A tryptophan in a loop, just past the end of a strand, marks the site studied here on the target, a nitroreductase family deazaflavin-dependent oxidoreductase from an Actinomycetes bacterium. The binder is a nanobody. Every structure and every effect on binding described here comes from computation, not experiment.

Target sequence: MAFADFEQALSNANQVDLTTVGRVSGEENSRPVWFVQEGETVYLLPVGGSDSQWYKNIVKTPDIRLGARGGEYSARGTPVTDRAKVDEIVDRFRSKYGHRDVEAYYPKRDVAVEVPPPA

Starting nanobody: QVQLVESGGGLVQAGGSLRLSCAASGSTSSIDFNGWYRQAPGKERELVAAIHLLEDFIYYADSVKGRFTISRDNAKNTVYLQMNSLKPEDTAVYYCAAMDRYSARLYWGQGTQVTVSS

Computed backbone of the complex, before any changes:
Amino acid sequence: MAFADFEQALSNANQVDLTTVGRVSGEENSRPVWFVQEGETVYLLPVGGSDSQWYKNIVKTPDIRLGARGGEYSARGTPVTDRAKVDEIVDRFRSKYGHRDVEAYYPKRDVAVEVPPPA
Amino acid sequence: QVQLVESGGGLVQAGGSLRLSCAASGSTSSIDFNGWYRQAPGKERELVAAIHLLEDFIYYADSVKGRFTISRDNAKNTVYLQMNSLKPEDTAVYYCAAMDRYSARLYWGQGTQVTVSS
Repeated sequence: MAFADFEQALSNANQVDLTTVGRVSGEENSRPVWFVQEGETVYLLPVGGSDSQWYKNIVKTPDIRLGARGGEYSARGTPVTDRAKVDEIVDRFRSKYGHRDVEAYYPKRDVAVEVPPPA
Repeated sequence: QVQLVESGGGLVQAGGSLRLSCAASGSTSSIDFNGWYRQAPGKERELVAAIHLLEDFIYYADSVKGRFTISRDNAKNTVYLQMNSLKPEDTAVYYCAAMDRYSARLYWGQGTQVTVSS
């Protein structure tokens, strides 16, 4: 799907279907993940932080797909490792999903993934 | 709706073991997270162990690594916490939690008391 359709689909969504390429198998793996938006940029937060398998997959193969209502959007994910920026992203997750639920669901909040809009 | 019921708490001497159970009922097919938390008197609730089902990821707090084991029986919709080598500082109310991936809602049990005497 085009970016504009994807952005519209996200405005009313709680999660997206993230597809990554397995770094060992080379096979695609898909799972629902929470997300937040900052302007046109999407951020994802791995539940196990830097230990999460889909985070490690993105580090090796940044080409991803994000499934939303109406289809899939092809994008690239960029690791975010700067602590101040990760903390800012986590605060956006707290605002969208609630402080208690974010603390419960994300025990390790050391990295995030940035999905910028098309250039 | 998901309901969670903990069991298996009680009084045990230091060095002993307990196994906590968390039985889930209701609309459980979309649960993708299970966690065990504890809250000691005067302290904040803390995450002790968690399973993220879709990521094959298991987390343990540093204070319980090597002593506690979280596991899940998918057929029974039940999550367990095996607690070995218990210490007085493990004394707390233990809560289980689950997340339904579609509603993005975290469900909590009522808690079960664990008391470890020296």

Residues are numbered sequentially along each chain, not by an antibody scheme.

The first mutant combines R101L and L106A in the binder's CDR3. The starting design cannot be placed reliably on the target, so neither old residue has contacts to describe. Predicted affinity is higher, and the double mutant becomes the best design so far. L101 lies against target P32 and W34 and hydrogen bonds to W34 through its backbone, while A106 only grazes target D101. Leucine plausibly suits the proline and tryptophan rings better than a charged arginine does, but neither mutation can be credited alone.

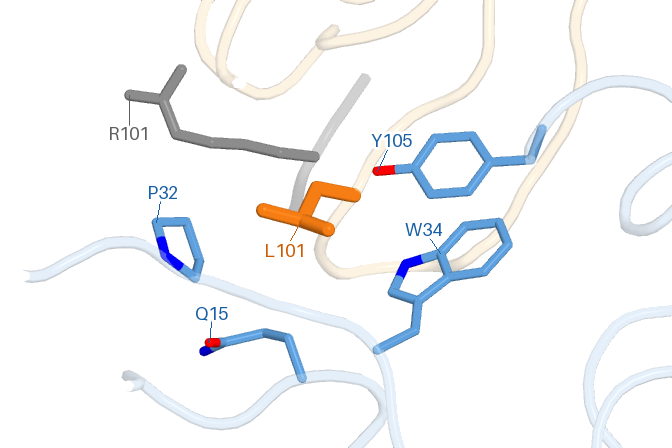
R101L, with the old side chain in gray, the new one in orange, and target Q15, P32, W34 and Y105 in blue. Only one of the repeated predictions is pictured each time, with dashes for its possible hydrogen bonds; a bond that most other predictions lack is treated as absent in the text.

H52Y changes a CDR2 histidine that rests on target V47 and Y105 and hydrogen bonds to the Y105 backbone. The modelled interaction gets weaker, so histidine stays. The tyrosine keeps the hydrogen bond but trades packing on Y105 for target P107. Elsewhere the binder gains contacts with target R31 and Y105, while CDR3 loses a backbone hydrogen bond to target N14 and packing on Y97. Those losses may outweigh the gains.

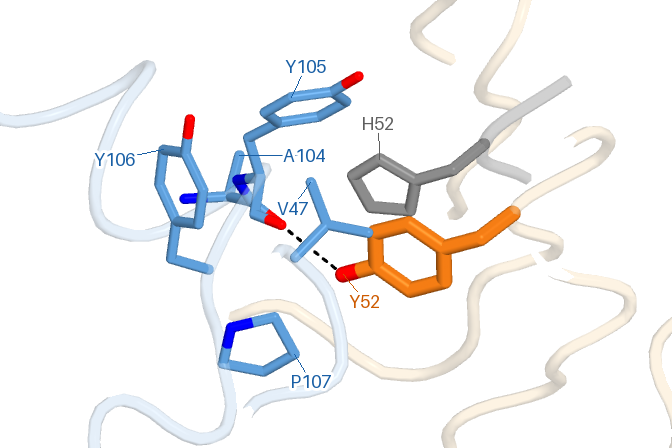
H52Y among target V47, A104, Y105, Y106 and P107.

In CDR3, Y102A removes a ring that leans on target Q15, at a position whose backbone hydrogen bonds to target N14. The mutation is predicted to be beneficial and is carried forward. The A102 backbone now bonds to both N14 and Q15, and binder L101 also reaches target Y105. A small side chain probably lets the loop's main chain settle closer to the target.

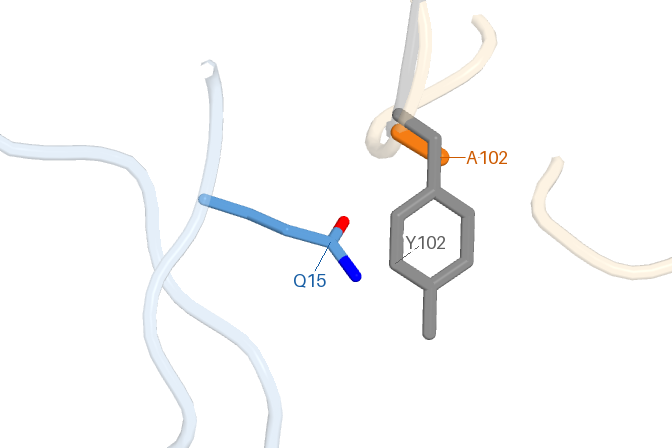
Y102A beside target Q15.

H52Y is tried again, now with A102 in place, and the histidine it replaces still contacts target V47 and Y105. Predicted affinity is lower than for the best design so far. This time tyrosine keeps the histidine's contacts and adds target P107, but binder framework residue W108 comes off target R100. The local contacts do not explain the result, though the distant loss suggests a shift in how the nanobody sits.

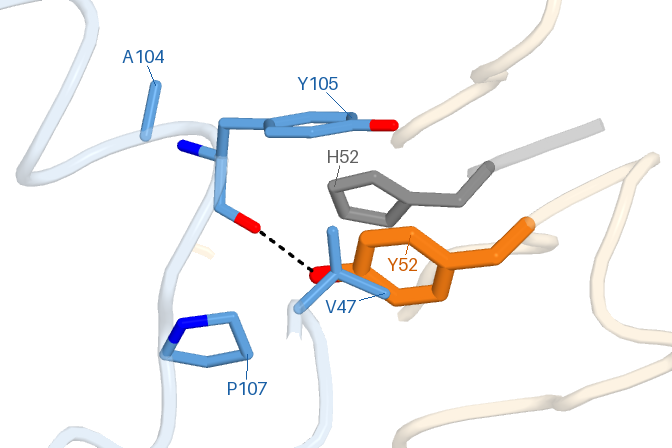
H52Y with target V47, A104, Y105 and P107.

F33A trims a CDR1 phenylalanine that covers A104 and Y105 on a target helix. By the model, this mutant is far less likely to bind. Alanine reaches only Y105. Binder M99 also leaves target D101 and binder A102 loses its bond to target N14, although binder Y37 gains one to the backbone of target A104. The ring seems to fill space over the helix and help hold CDR3 in position.

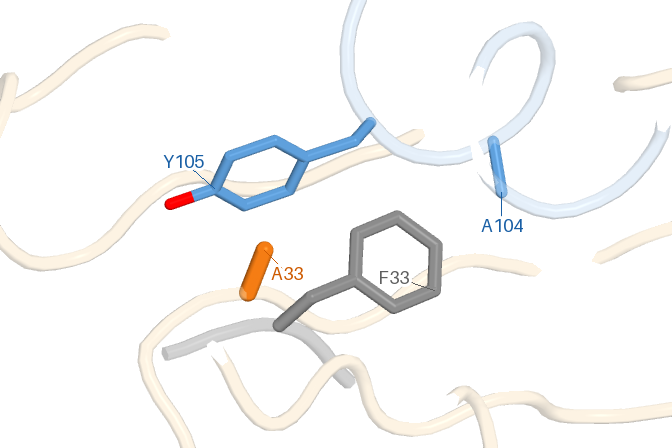
F33A next to target A104 and Y105.

S103L replaces a CDR3 serine that just brushes target N14. The effect is predicted to be neutral, and serine is retained. Leucine makes the same marginal contact, so its extra nonpolar surface apparently finds little to cover.

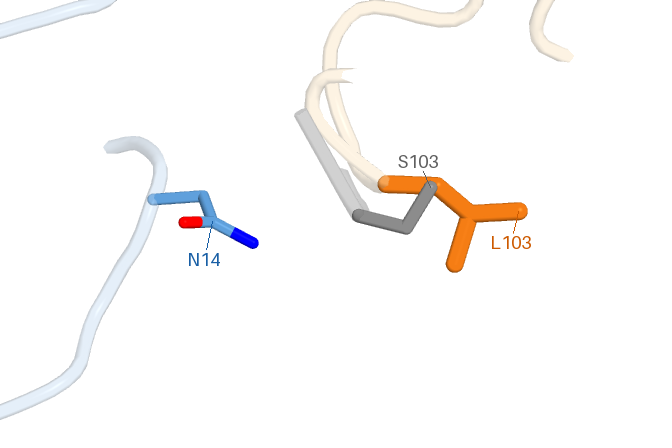
S103L near target N14.

A102V puts a branched side chain on the binder residue whose backbone bonds to target N14 and Q15. The modelled interaction weakens, and the mutation is dropped. Only the bond to N14 survives, as was the case with tyrosine here. Both results suggest that side chains larger than alanine keep the backbone from reaching Q15.

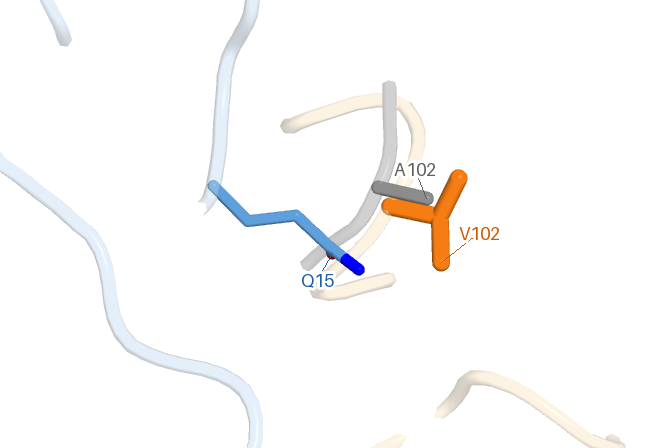
A102V alongside target Q15.

L54S makes a polar residue of a CDR2 leucine that sits against R31 and P32 on a target strand. Predicted affinity is essentially unchanged, and the design keeps leucine. Serine touches P32 but not R31. Binder E55 switches its hydrogen bond from target S52 to the V47 backbone, and binder D32 stops packing against target Y105. This part of the interface appears able to rearrange at little cost.

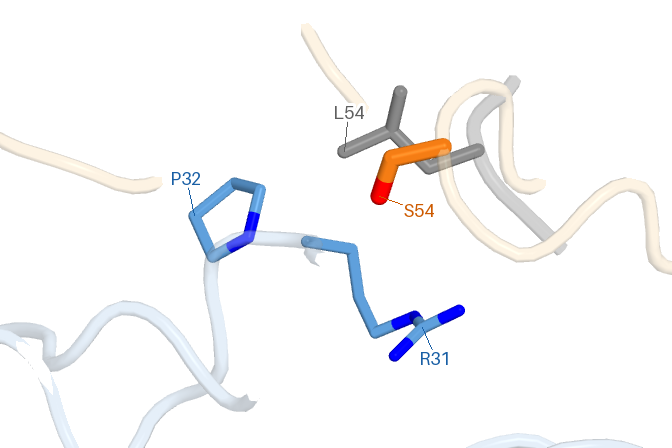
L54S with target R31 and P32.

The next mutant pairs Y59I in CDR2 with A102Y in CDR3. Y59 lies on target P107, and A102 makes the backbone bonds to target N14 and Q15. The pair is predicted to be strongly deleterious. The nanobody no longer has a reliable placement, so no new contacts can be read. Tyrosine at 102 has already fared worse than alanine while still allowing a defined complex, so losing the ring on P107 may add to the damage, but Y59I is not tested alone.

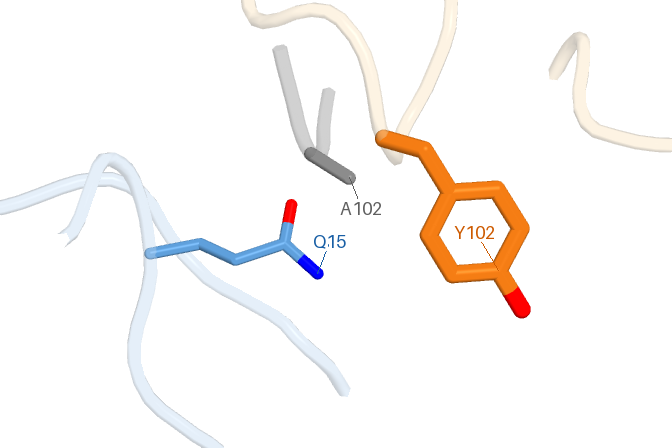
A102Y, one mutation of the pair, near target Q15.

D100Y swaps an aromatic ring into CDR3 for an aspartate that is only just in reach of target W34. The model makes this mutant less likely to bind. Tyrosine engages W34 no better, and other contacts go: binder L47 leaves target A104, binder H52 loses its hydrogen bond to target Y105, and binder A104 leaves target N14. The aspartate may matter indirectly, by supporting the shape of the loop.

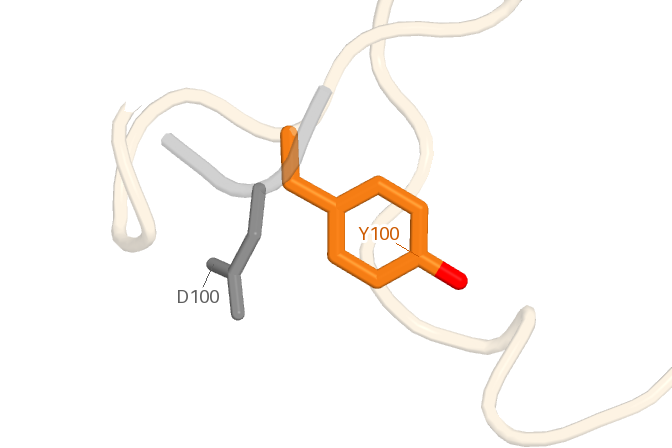
D100Y, with no target residue close enough to be drawn.

L101S alters the binder leucine that nestles among target P32, W34 and Y105 and bonds to W34 through its backbone. Predicted affinity falls, so leucine remains. Serine keeps the backbone bond, still touches W34 and Y105, and adds a hydrogen bond to target Q15, but it gives up P32. Packing of binder D32 on Y105 and of binder A104 on target N14 also disappears. A new polar contact seems a poor exchange for filling this nonpolar patch.

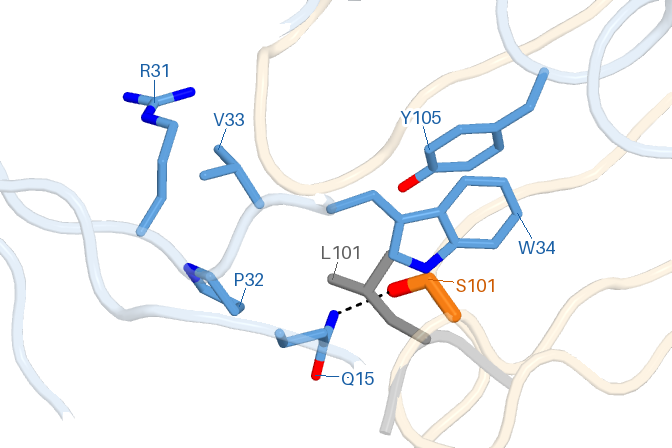
L101S surrounded by target Q15, R31, P32, V33, W34 and Y105.

A106G removes the methyl group of a CDR3 alanine in glancing contact with target D101. The change is predicted to be deleterious. Glycine stays equally marginal to D101, while binder L47 loses target A104 and binder A102 loses its bond to target N14. Added flexibility in the loop is a possible cause.

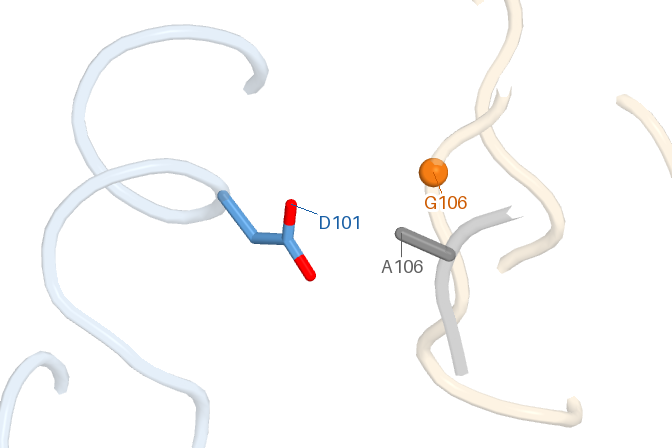
A106G opposite target D101.

A106S instead adds a hydroxyl to that same alanine at the fringe of target D101. The modelled interaction gets much stronger, making this mutant the best design so far. S106 hydrogen bonds to D101, with no other change in contacts. The gain most likely comes from a short donor meeting the carboxylate without crowding its neighbours.

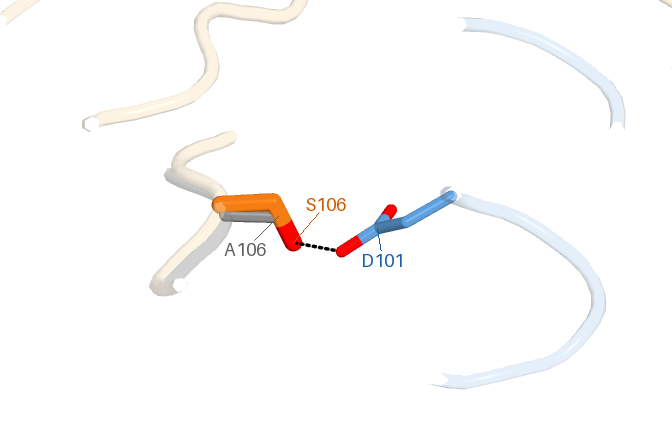
A106S facing target D101.

S106L exchanges the binder serine, hydrogen bonded to target D101, for a larger, nonpolar residue. Predicted affinity is far lower, and serine is kept. Leucine presses against D101 but cannot hydrogen bond to it. Binder M99 gains target W34, while binder L47 and F57 lose target A104 and V47, respectively. Covering a carboxylate with hydrocarbon is probably costly, and the bulk may push other contacts apart.

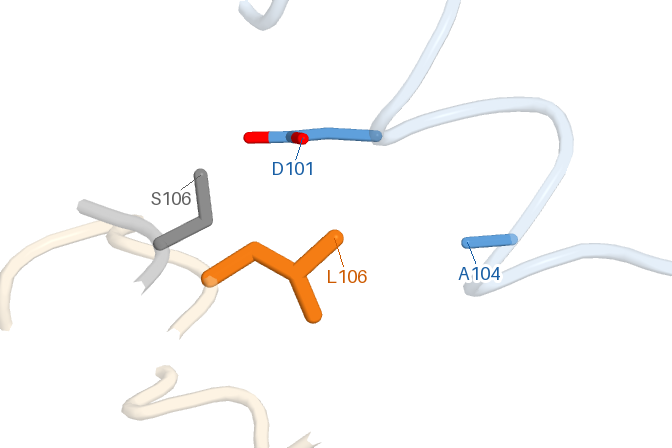
S106L with target D101 and A104.

H52W places a tryptophan where the CDR2 histidine contacts target V47 and Y105 and bonds to the Y105 backbone. By the model, binding is about as likely as before, and the mutation is not adopted. Tryptophan preserves those contacts and adds target P107. Size alone therefore cannot explain the tyrosine results. Histidine and tryptophan both have a ring NH, which may meet the target backbone with better geometry than a tyrosine hydroxyl.

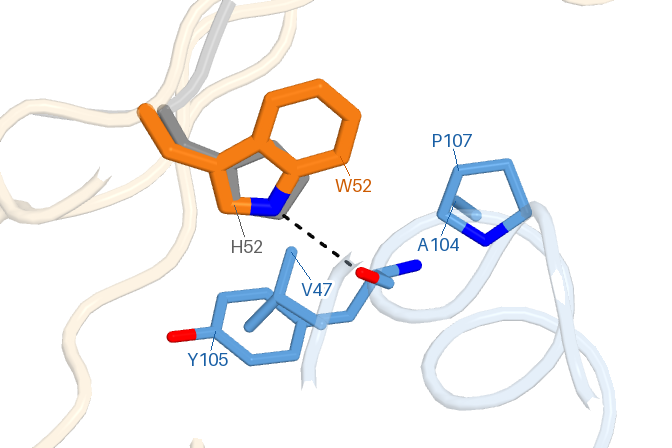
H52W amid target V47, A104, Y105 and P107.

A104L enlarges a binder CDR3 alanine that is tucked against target N14 and Y97. The modelled interaction becomes much weaker, so alanine stays. Leucine keeps both partners and adds target W34, and binder L54 gains a backbone bond to target R31. However, binder D32 loses its salt bridge to R31 along with its hydrogen bond and packing with target Y105. The larger side chain may act as a wedge that displaces CDR1.

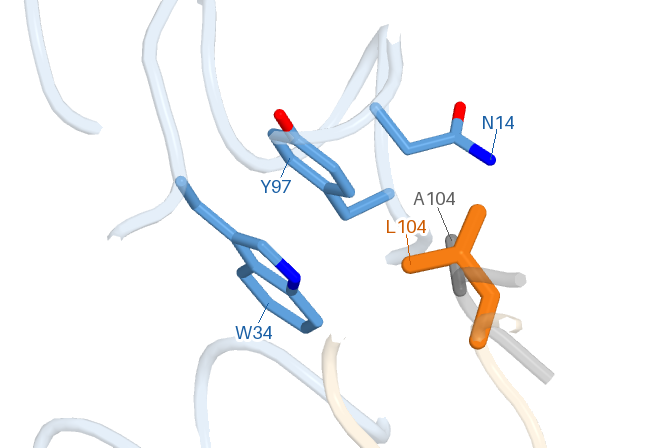
Binder A104L with target N14, W34 and Y97.

The best design overall is the A106S mutant, which carries R101L, Y102A and L106S relative to the start. Its predicted affinity is far higher than that of the starting nanobody, and its interface is modelled with confidence.

Final nanobody: QVQLVESGGGLVQAGGSLRLSCAASGSTSSIDFNGWYRQAPGKERELVAAIHLLEDFIYYADSVKGRFTISRDNAKNTVYLQMNSLKPEDTAVYYCAAMDLASARSYWGQGTQVTVSS

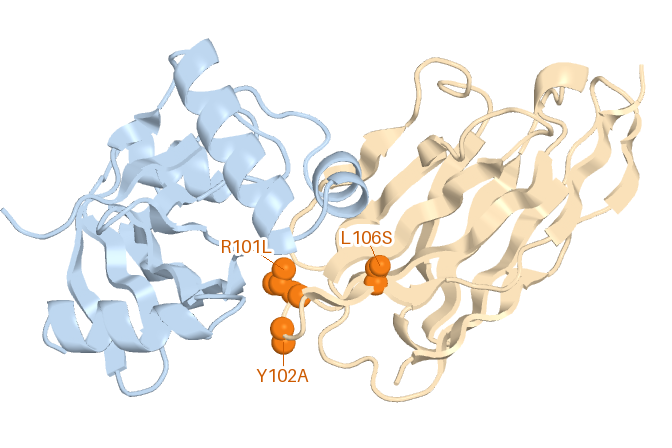
The whole final complex, with the target in pale blue, the binder in pale orange, and the side chains that differ from the start as orange spheres.

Against this target, the predictions favor a CDR3 that combines a nonpolar anchor with small residues that let it fit closely. Leucine at binder 101 covers target P32, W34 and Y105. Alanine at 102 presents its backbone to target N14 and Q15, alanine at 104 fits against target N14 and Y97, and serine at 106 offers a hydrogen bond to target D101. Aspartate at 100 is preferred to tyrosine despite making little contact.

Around target Y105, the predictions favor keeping the aromatic ring of binder F33 and a ring with an NH at 52, either histidine or tryptophan. In the final model, binder D32 and E55 form salt bridges with target R31, and binder F57 and Y59 lie on target P107, though none of these is mutated alone. Binder positions 54 and 103 tolerate the substitutions tried.

The predictions disfavor bulk at binder 102, 104 or 106, glycine at 106, serine at 101, tyrosine at 52 and loss of the ring at 33. An added local contact is no guarantee of higher predicted affinity, since several mutants that gain one lose contacts elsewhere and fare worse.